# Mutating a helical minibinder against Legionella adenylyl-sulfate kinase

A phenylalanine just short of the C terminus is the landmark of this site on Legionella adenylyl-sulfate kinase, and two helices of a minibinder close around it. The structures and binding effects described here are plausible, but all are computed rather than measured.

Target: MALIWITGFSGAGKTTVAKILQEKMTAAGSHAVLLDGDELRKALGYTQQYSRDERKQIAFKYAHLASLIAKQGIDVIVATISMFEEVRTWNRQNNASYFEVYIKVSEQERRARDPKKLYASGQDLVSEQSLYEEPQNPDVTFDEERKLSPEDMATIIQQSIFEL

Starting binder: MTFSELRRALRELKRRMVRALSRPGDNEGEREQFRSEFRRLVAAADSAESGDEFRDSTQAKLLYRAIKRFDKFVDSFERVLRKFAQ

Computed backbone of the complex, before any changes:
């Protein structure tokens, strides 16, 4: 029962990697649930524009929910832009099996990949770096310069989380 | 080496290998070092089983299952890194 915490700025490909990972884990016989940040916002009614502090508190709620599920023997994949060191520290301290992923894609590349959806949503994505704290010591960083496919990333994550 | 020590060593090796993916490029020397370390841990597991270091056959079974899973991880790791070496 692992908590897999996949982060990155908007447009980094977090949801794509998370969905492929869930499919791979399910095919391998694991009970894996995906808590996607956009879907969680909709499900829990977090539909407003929130301050940095409010976003951190929401991220803690995601972390607590994920940990509650993982403790019941279910693997949990969280895909979120909510990057706060306090939350990552809490996750590491409160989950026996925790695997932290950072998908690092430049702002230029993120804009090029999905400019119409994310930047046309009416949210100011230019200030994301001031809202969030990039992971400094994740278990793995998938830097865009490695040119790994989402399938490659999901394969590595899946192979990295088995218990030894 | 004991069962717990061997499992901890495998976990640490896995963590180091995964962290190597965070660095750009392909380092053949580093890959060979990881392979060599894995082989040494497998040899230590073989020696520990012969030398009565395990408390029961369940520990031995669990360790060799973990070694088999780790071997698959090594294959995946190498395959991913080699995609851009050619």
């Amino acid at each position: 029962m692992a908590l897999i915490w996949i982060t990155g700025f908007s447009g980094a490909g977090k949801t794509t990697v998370a969905k492929i990972l869930q499919e791979k884990m399910t095919a391998a016989g694991s009970h894996a649930v995906l808590l996607d940040g956009d879907e969680l916002r909709k499900a829990l009614g977090y539909t407003q524009q929130y301050s940095r502090d409010e976003r951190k508190q929401i991220a803690f709620k995601y972390a607590h929910l994920a940990s509650l599920i993982a403790k019941q023997g279910i693997d949990v994949i969280v895909a979120t832009i909510s990057m706060f060191e306090e939350v990552r520290t809490w996750n590491r301290q409160n989950n026996a099996s925790y695997f932290e992923v950072y998908i690092k894609v430049s702002e230029q590349e993120r804009r090029a990949r999905d400019p119409k959806k994310l930047y046309a949503s009416g949210q100011d994505l230019v200030s994301e770096q001031s809202l969030y704290e990039e992971p400094q010591n994740p278990d793995v960083t998938f830097d865009e310069e490695r040119k790994l496919s989402p399938e490659d990333m999901a394969t590595i994550i899946q192979q990295s989380i088995f218990e030894l | 080496m004991t069962f717990s020590e061997l499992r901890r060593a495998l976990r640490e090796l896995k963590r180091r290998m995964v962290r190597a993916l965070s660095r750009p490029g392909d380092n053949e020397g580093e890959r060979e070092q990881f392979r060599s370390e894995f082989r040494r841990l497998v040899a230590a597991a073989d020696s520990a089983e012969s030398g009565d270091e395990f408390r029961d056959s369940t520990q031995a079974k669990l360790l060799y299952r973990a070694i088999k899973r780790f071997d698959k991880f090594v294959d995946s790791f190498e395959r991913v890194l080699r995609k851009f070496a050619q």

That phenylalanine, target F162, meets binder K14 from helix 1 and R69, F70 and F73 from helix 3. Nearby, binder R7, R11, A66 and F70 surround target L164. Farther along, binder V18, L21 and V80 cover target F99, V140, L148 and I156. The loop after helix 1 hydrogen-bonds to target R146, and binder K83 pairs with target D152.

## R15M and A66V

When R15M and A66V enter the starting design, predicted binding weakens. In helix 1, R15 has no steady contact, and methionine only grazes target D139. In helix 3, A66 rests against target L164, which the larger valine hardly reaches. Valine's branching may suit this helical spot poorly, though either mutation could be responsible. The starting sequence remains the working design.

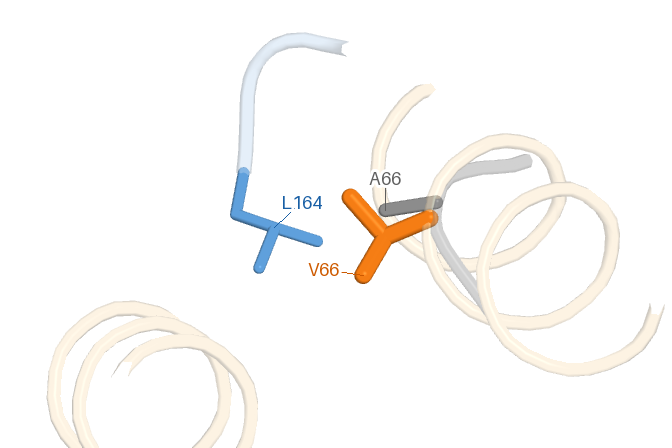
A66V beside target L164, with the old side chain gray, the new one orange and target residues blue. These views use one predicted model apiece and draw its polar contacts as dashes; the description keeps to bonds found in a majority of the models.

## L10A and R69F

The candidate with L10A and R69F shows a large predicted loss of affinity and is dropped. Beforehand, L10 brushes target L164 and R69 lies against target F162. Afterward, the binder cannot be placed reliably, so there is no evidence of the aromatic pairing one might expect from F69.

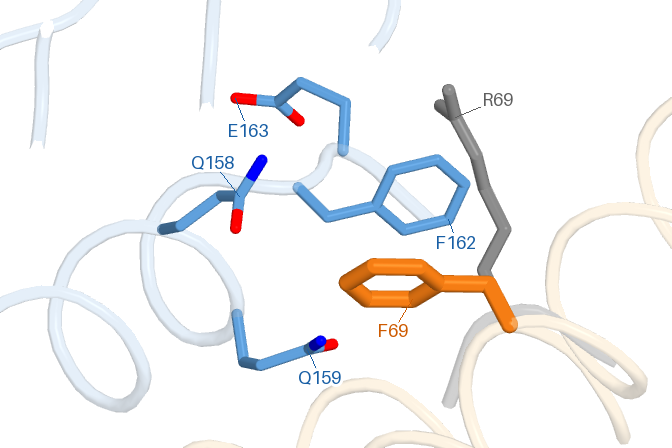
R69F with target Q158, Q159, F162 and E163.

## V18M and K72R

As a result of V18M and K72R, predicted affinity increases. M18 keeps valine's contact with target V140 but gives up F99, while position 72 in helix 3 only skims target Q159 either way.

Elsewhere, binder L10, V80 and L81 gain packing against target L164, D152 and R146, respectively. Binder R7 and K83 lose some packing, and R19 loses its hydrogen bond to target N137. The helices may be settling into a better fit, but neither mutation can take sole credit. Both join the working design.

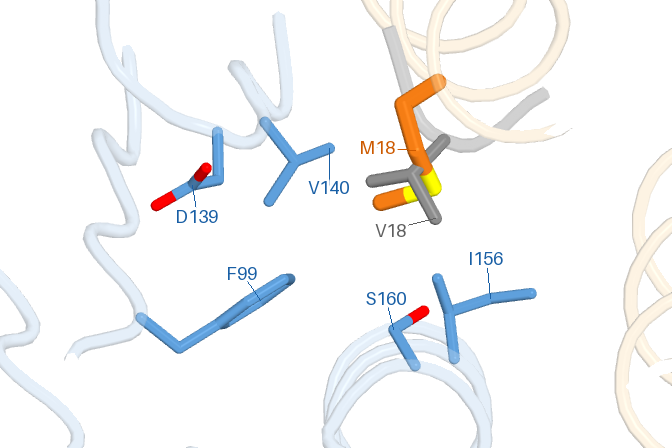
V18M with target F99, D139, V140, I156 and S160.

## K14W, R23Y, D26N and S76Y

These mutations make modelled binding much weaker and are discarded. In the working design, K14 hydrogen-bonds to the backbone of target S160 and F162, and the R23 backbone engages target R146. D26 and S76 make little or no contact. The candidate has no dependable pose, but a rigid indole seems unlikely to reproduce the bonds made by lysine's flexible, charged tip.

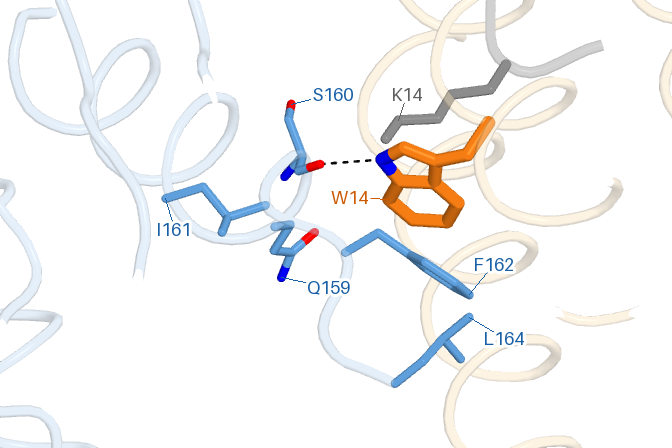
K14W with target Q159, S160, I161, F162 and L164.

## A20V, D26F, A66S and R69Y

When this set enters the working design, predicted binding falls sharply, so it is not kept. It alters A20, whose backbone bonds to target R146, the noncontacting loop residue D26, and both A66 and R69 beside target F162. No convincing complex emerges. Another aromatic replacement of R69 is a suspect, though not an isolated one.

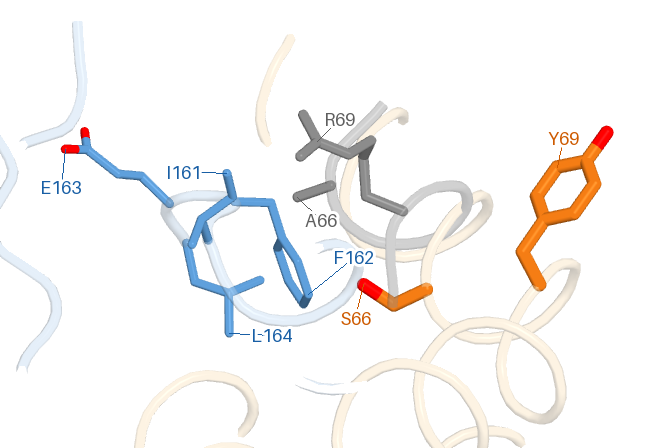
R69Y and A66S laid onto the earlier design's pose, with target I161, F162, E163 and L164.

## K83P

The K83P candidate comes out about level in predicted affinity. Proline removes the salt bridge to target D152, and helix 1 contacts rearrange. Binder M18 takes over from L21 against target I156, and the L21 backbone switches from target R146 to D143. Binder S22 loses its bond to target T141, while N27 gains one to target R146.

These exchanges may offset the lost bridge, and proline is probably less disruptive so near the helix end. The working design keeps K83.

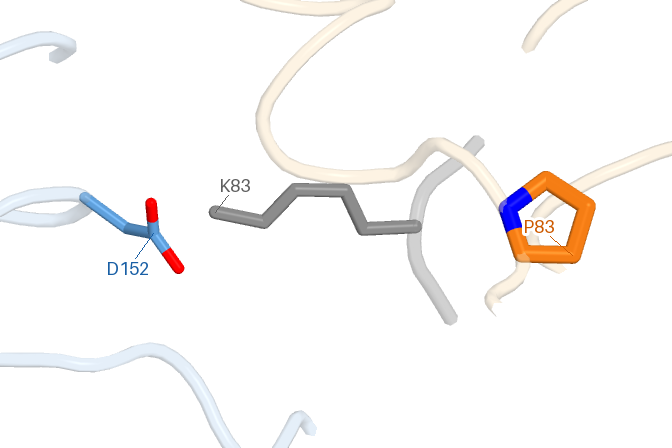
K83P with target D152.

## F70Y and K83E

With F70Y and K83E, expected affinity decreases steeply, and neither is retained. F70 touches both target F162 and L164, whereas tyrosine keeps only F162. Binder R11 also loses its bond to the target L164 backbone. Meanwhile, E83 puts a negative charge beside target D152. Since K83P is tolerated, repulsion or disturbed packing around the target's tail is a likelier cause than the missing bridge alone.

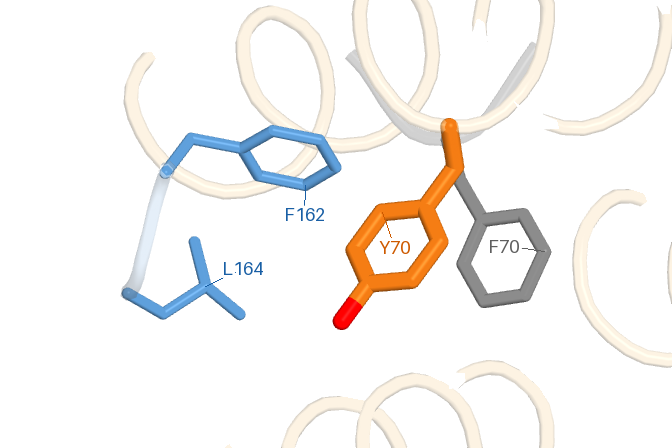
F70Y with target F162 and L164.

## L10V, A20L, L21M and R69A

This combination makes predicted binding far weaker and is set aside. L10, L21 and R69 normally cover target L164, I156 and F162, respectively, and the backbones of A20 and L21 bond to target R146. Shortening two side chains around the tail could be costly, but without a trustworthy pose the cause stays open.

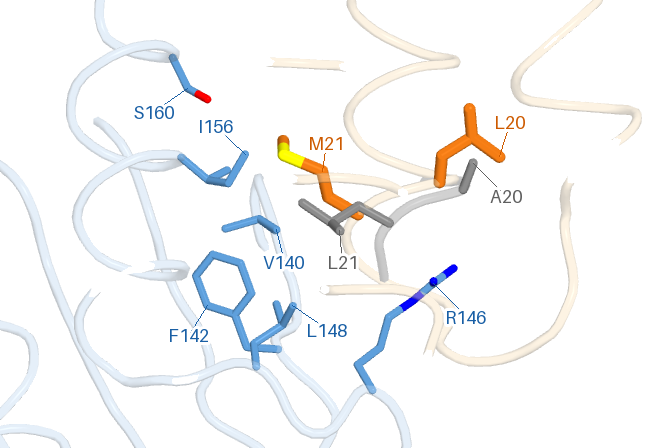
L21M and A20L laid onto the earlier design's pose, with target V140, F142, R146, L148, I156 and S160.

## L21Q

When L21Q alone is introduced, computed binding weakens greatly. Leucine sits against target I156 in a hydrophobic patch, and with glutamine no reliable complex forms. The two are similar in size, so the likely problem is burying a polar amide without hydrogen-bond partners. L21 stays.

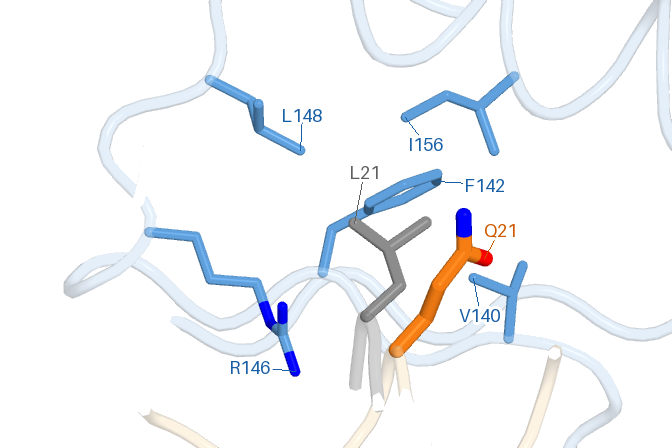
L21Q with target V140, F142, R146, L148 and I156.

## K14L and L81F

The candidate with K14L and L81F suffers a large predicted loss and is dropped. K14 lies along target S160, F162 and L164, while L81 in helix 3 leans on target R146. The new pose is uncertain, but leucine's side chain cannot hydrogen-bond to the target backbone as lysine's does, which may explain the loss.

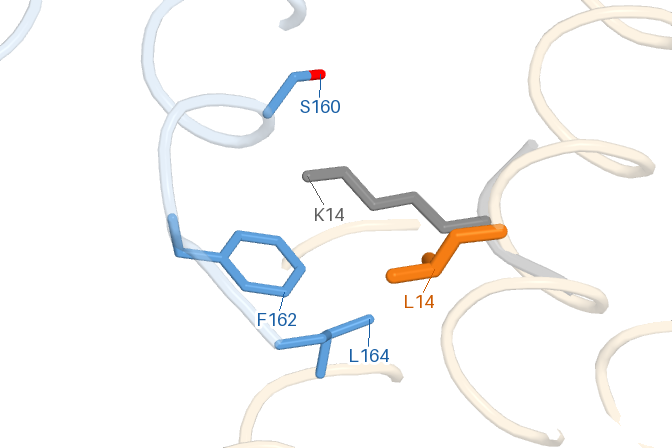
K14L laid onto the earlier design's pose, with target S160, F162 and L164.

## F84Y

As a result of F84Y, predicted affinity rises. At the end of helix 3, F84 lies against target R146, K147 and L148. Tyrosine trades the R146 contact for target D152 and adds hydrogen bonds to D152 and the target S149 backbone. The hydroxyl apparently suits this polar rim because partners are within reach while the ring stays packed. Y84 is carried forward.

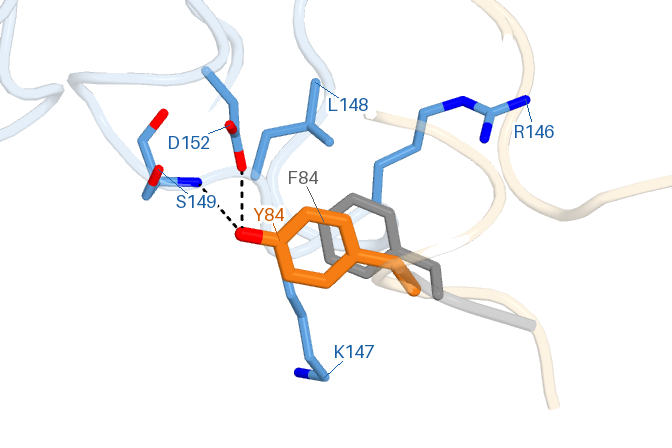
F84Y with target R146, K147, L148, S149 and D152.

## M18L and S22D

M18L and S22D make modelled binding stronger, and both are kept. M18 touches target V140 and S160, whereas leucine holds V140 and recovers target F99. D22 still rests on target T141 but lacks serine's hydrogen bond to its backbone. Binder R7 also loses a bond to target L164, and L21 slips off target I156. Leucine's hydrophobic fit may outweigh these losses, though the contacts do not clearly explain the gain.

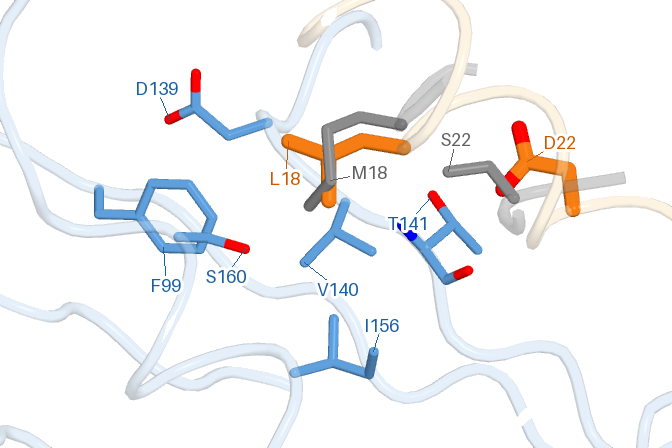
M18L and S22D with target F99, D139, V140, T141, I156 and S160.

## L21F and R23V

When L21F and R23V go in, predicted binding is severely weakened, and the working design stands. Beforehand, L21 touches target V140, and both residues bond to target R146 through their backbones. No credible pose results. The ring might crowd the patch, or branched valine might distort the loop; this pair cannot distinguish the two.

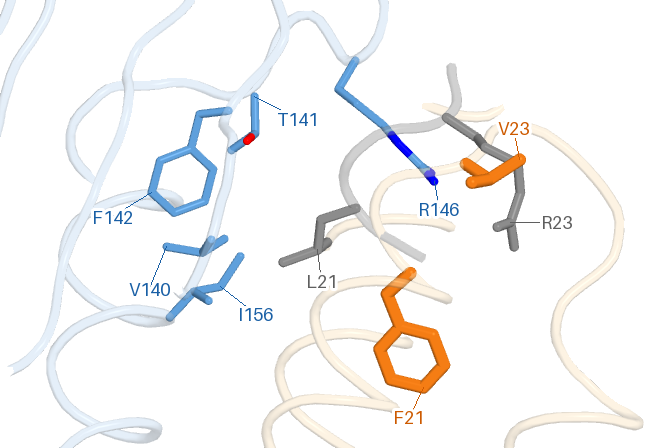
L21F and R23V with target V140, T141, F142, R146 and I156.

## A20L, L21F, A66G and L81F

This candidate gains predicted affinity and becomes the working design. Where L21 packs only against target V140, F21 spans V140, F142, L148 and I156. Positions 20 and 21 give up their backbone bonds to target R146, but F21 and D22 now pair backbone to backbone with target D143 and T141, respectively.

G66 stays at the fringe of the tail, and F81 keeps leucine's contact with target R146. Binder V80 picks up target L148, while K14 loses packing on target S160. Fuller coverage by F21 is the likeliest benefit, though it is not isolated. The ring evidently can fit, so the preceding loss probably reflects R23V or the different sequence context.

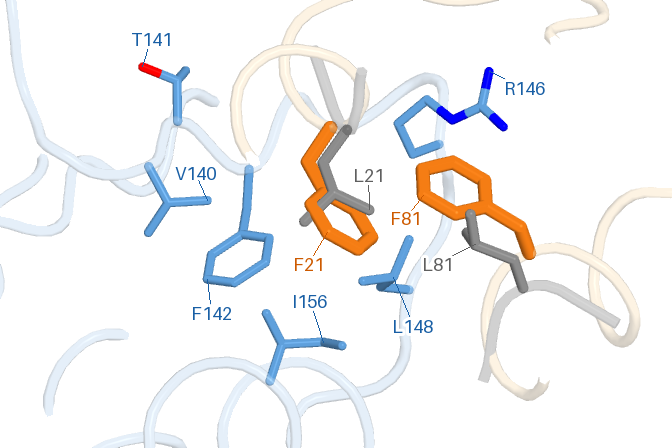
L21F and L81F with target V140, T141, F142, R146, L148 and I156.

## R7Q, L10G, L20I and F73H

With these mutations, expected affinity drops heavily, and none is adopted. R7 and L10 normally hold target L164, L20 grazes target R146, and F73 covers target Q159, S160 and F162. The candidate finds no reliable placement, plausibly because several contacts around the tail are weakened together and glycine loosens helix 1.

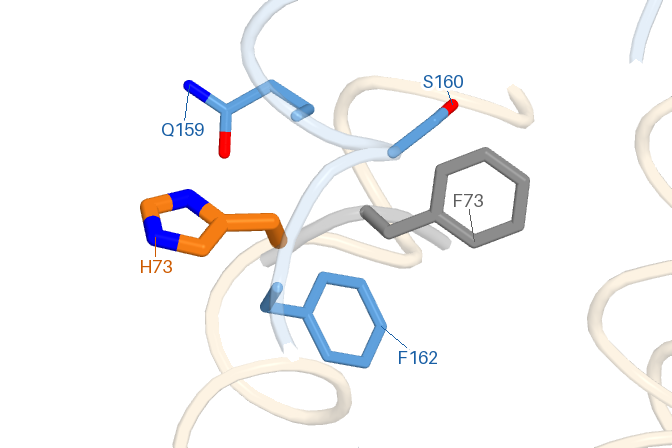
F73H laid onto the earlier design's pose, with target Q159, S160 and F162.

## N27D, R69L, F77M and K83R

This set makes computed binding far weaker and is rejected. N27 and F77 only brush target R146 and I156, respectively, and arginine could in principle preserve the K83 bridge to target D152. There is no dependable pose to inspect, but suspicion again falls on removing R69 from target F162.

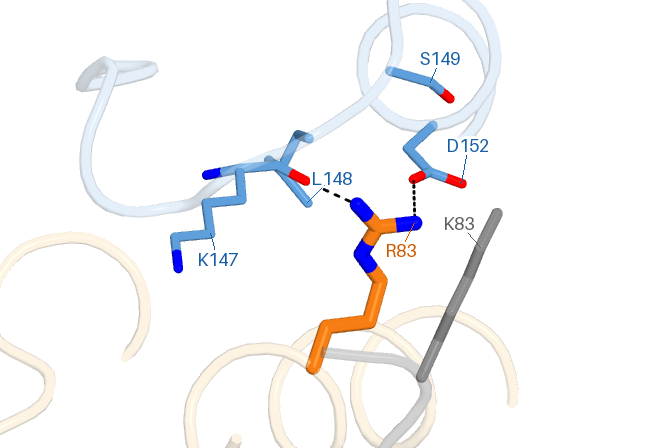
K83R with target K147, L148, S149 and D152.

## K61R

When K61R is introduced, predicted binding is essentially unchanged. Neither side chain makes a lasting target contact from this helix 3 position, and the charge is conserved, so little effect is expected. K61 stays.

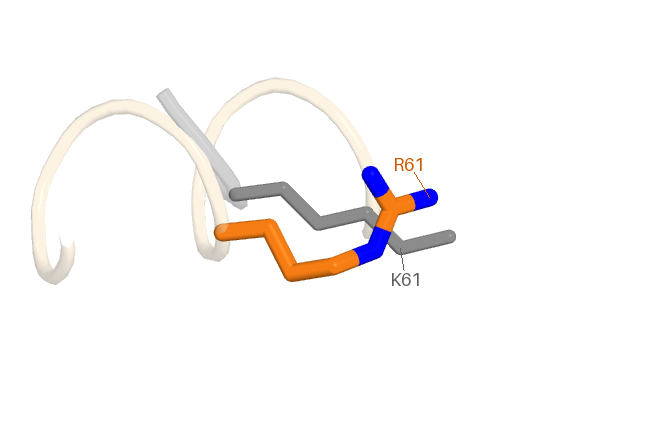
K61R, with no target residue close enough to be drawn.

## R11L, K14N, G25A and F70Y

This candidate shows a large predicted loss and is discarded. In the working design, R11 and K14 bond to the backbone of the target's tail, F70 packs against target F162 and L164, and the G25 backbone engages target R146. No convincing complex forms. Losing two long, positive hydrogen-bond donors is a plausible cause, but the other mutations may contribute.

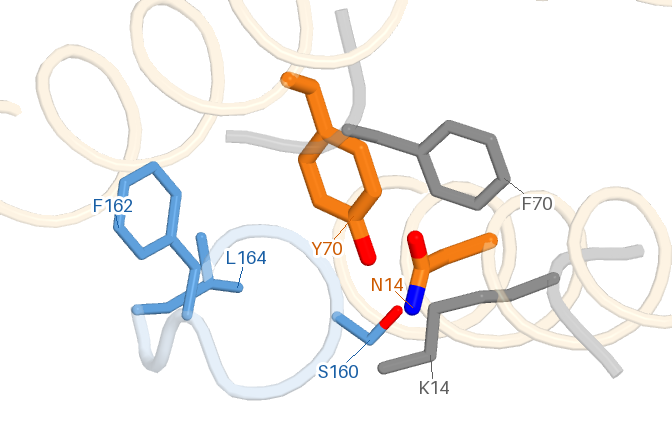
K14N and F70Y with target S160, F162 and L164.

## What this target wants from a binder

The best design carries V18L, A20L, L21F, S22D, A66G, K72R, L81F and F84Y. It is predicted to bind far better than the start, with a confidently modelled interface.

Final binder: MTFSELRRALRELKRRMLRLFDRPGDNEGEREQFRSEFRRLVAAADSAESGDEFRDSTQAKLLYRGIKRFDRFVDSFERVFRKYAQ

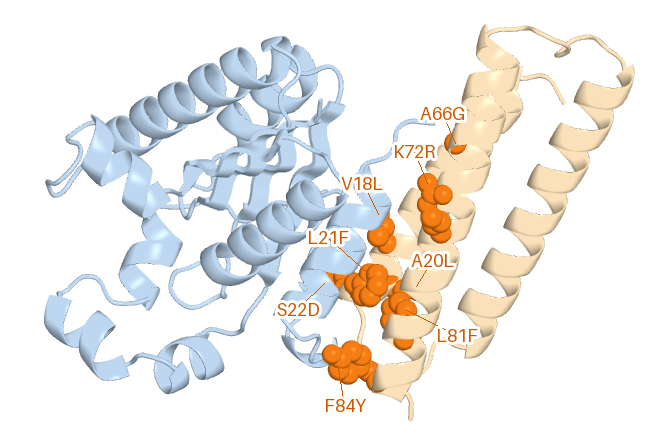
The final complex, with the target pale blue, the binder pale orange and side chains that differ from the start as orange spheres.

Around target F162 and L164, the predictions favor long, positive donors at binder positions 7, 11 and 14 to bond with the target backbone, supported by packing from L10, R69, F70 and F73. Every candidate that changes one of these fares much worse, although always with other mutations present.

Over the hydrophobic patch of target F99, V140, F142, L148 and I156, they favor nonpolar side chains: binder L18, F21 and V80. The binder loop keeps R23 and G25, whose backbones engage target R146. At the polar rim, binder Y84 supplies a hydroxyl for target S149 and D152, while the K83 salt bridge appears dispensable.

The clearest thing to avoid is a polar side chain like glutamine at binder position 21. More tentatively, the predictions disfavor an acid facing target D152, tyrosine at binder position 70, and replacing the arginines and lysine that grip the target's tail.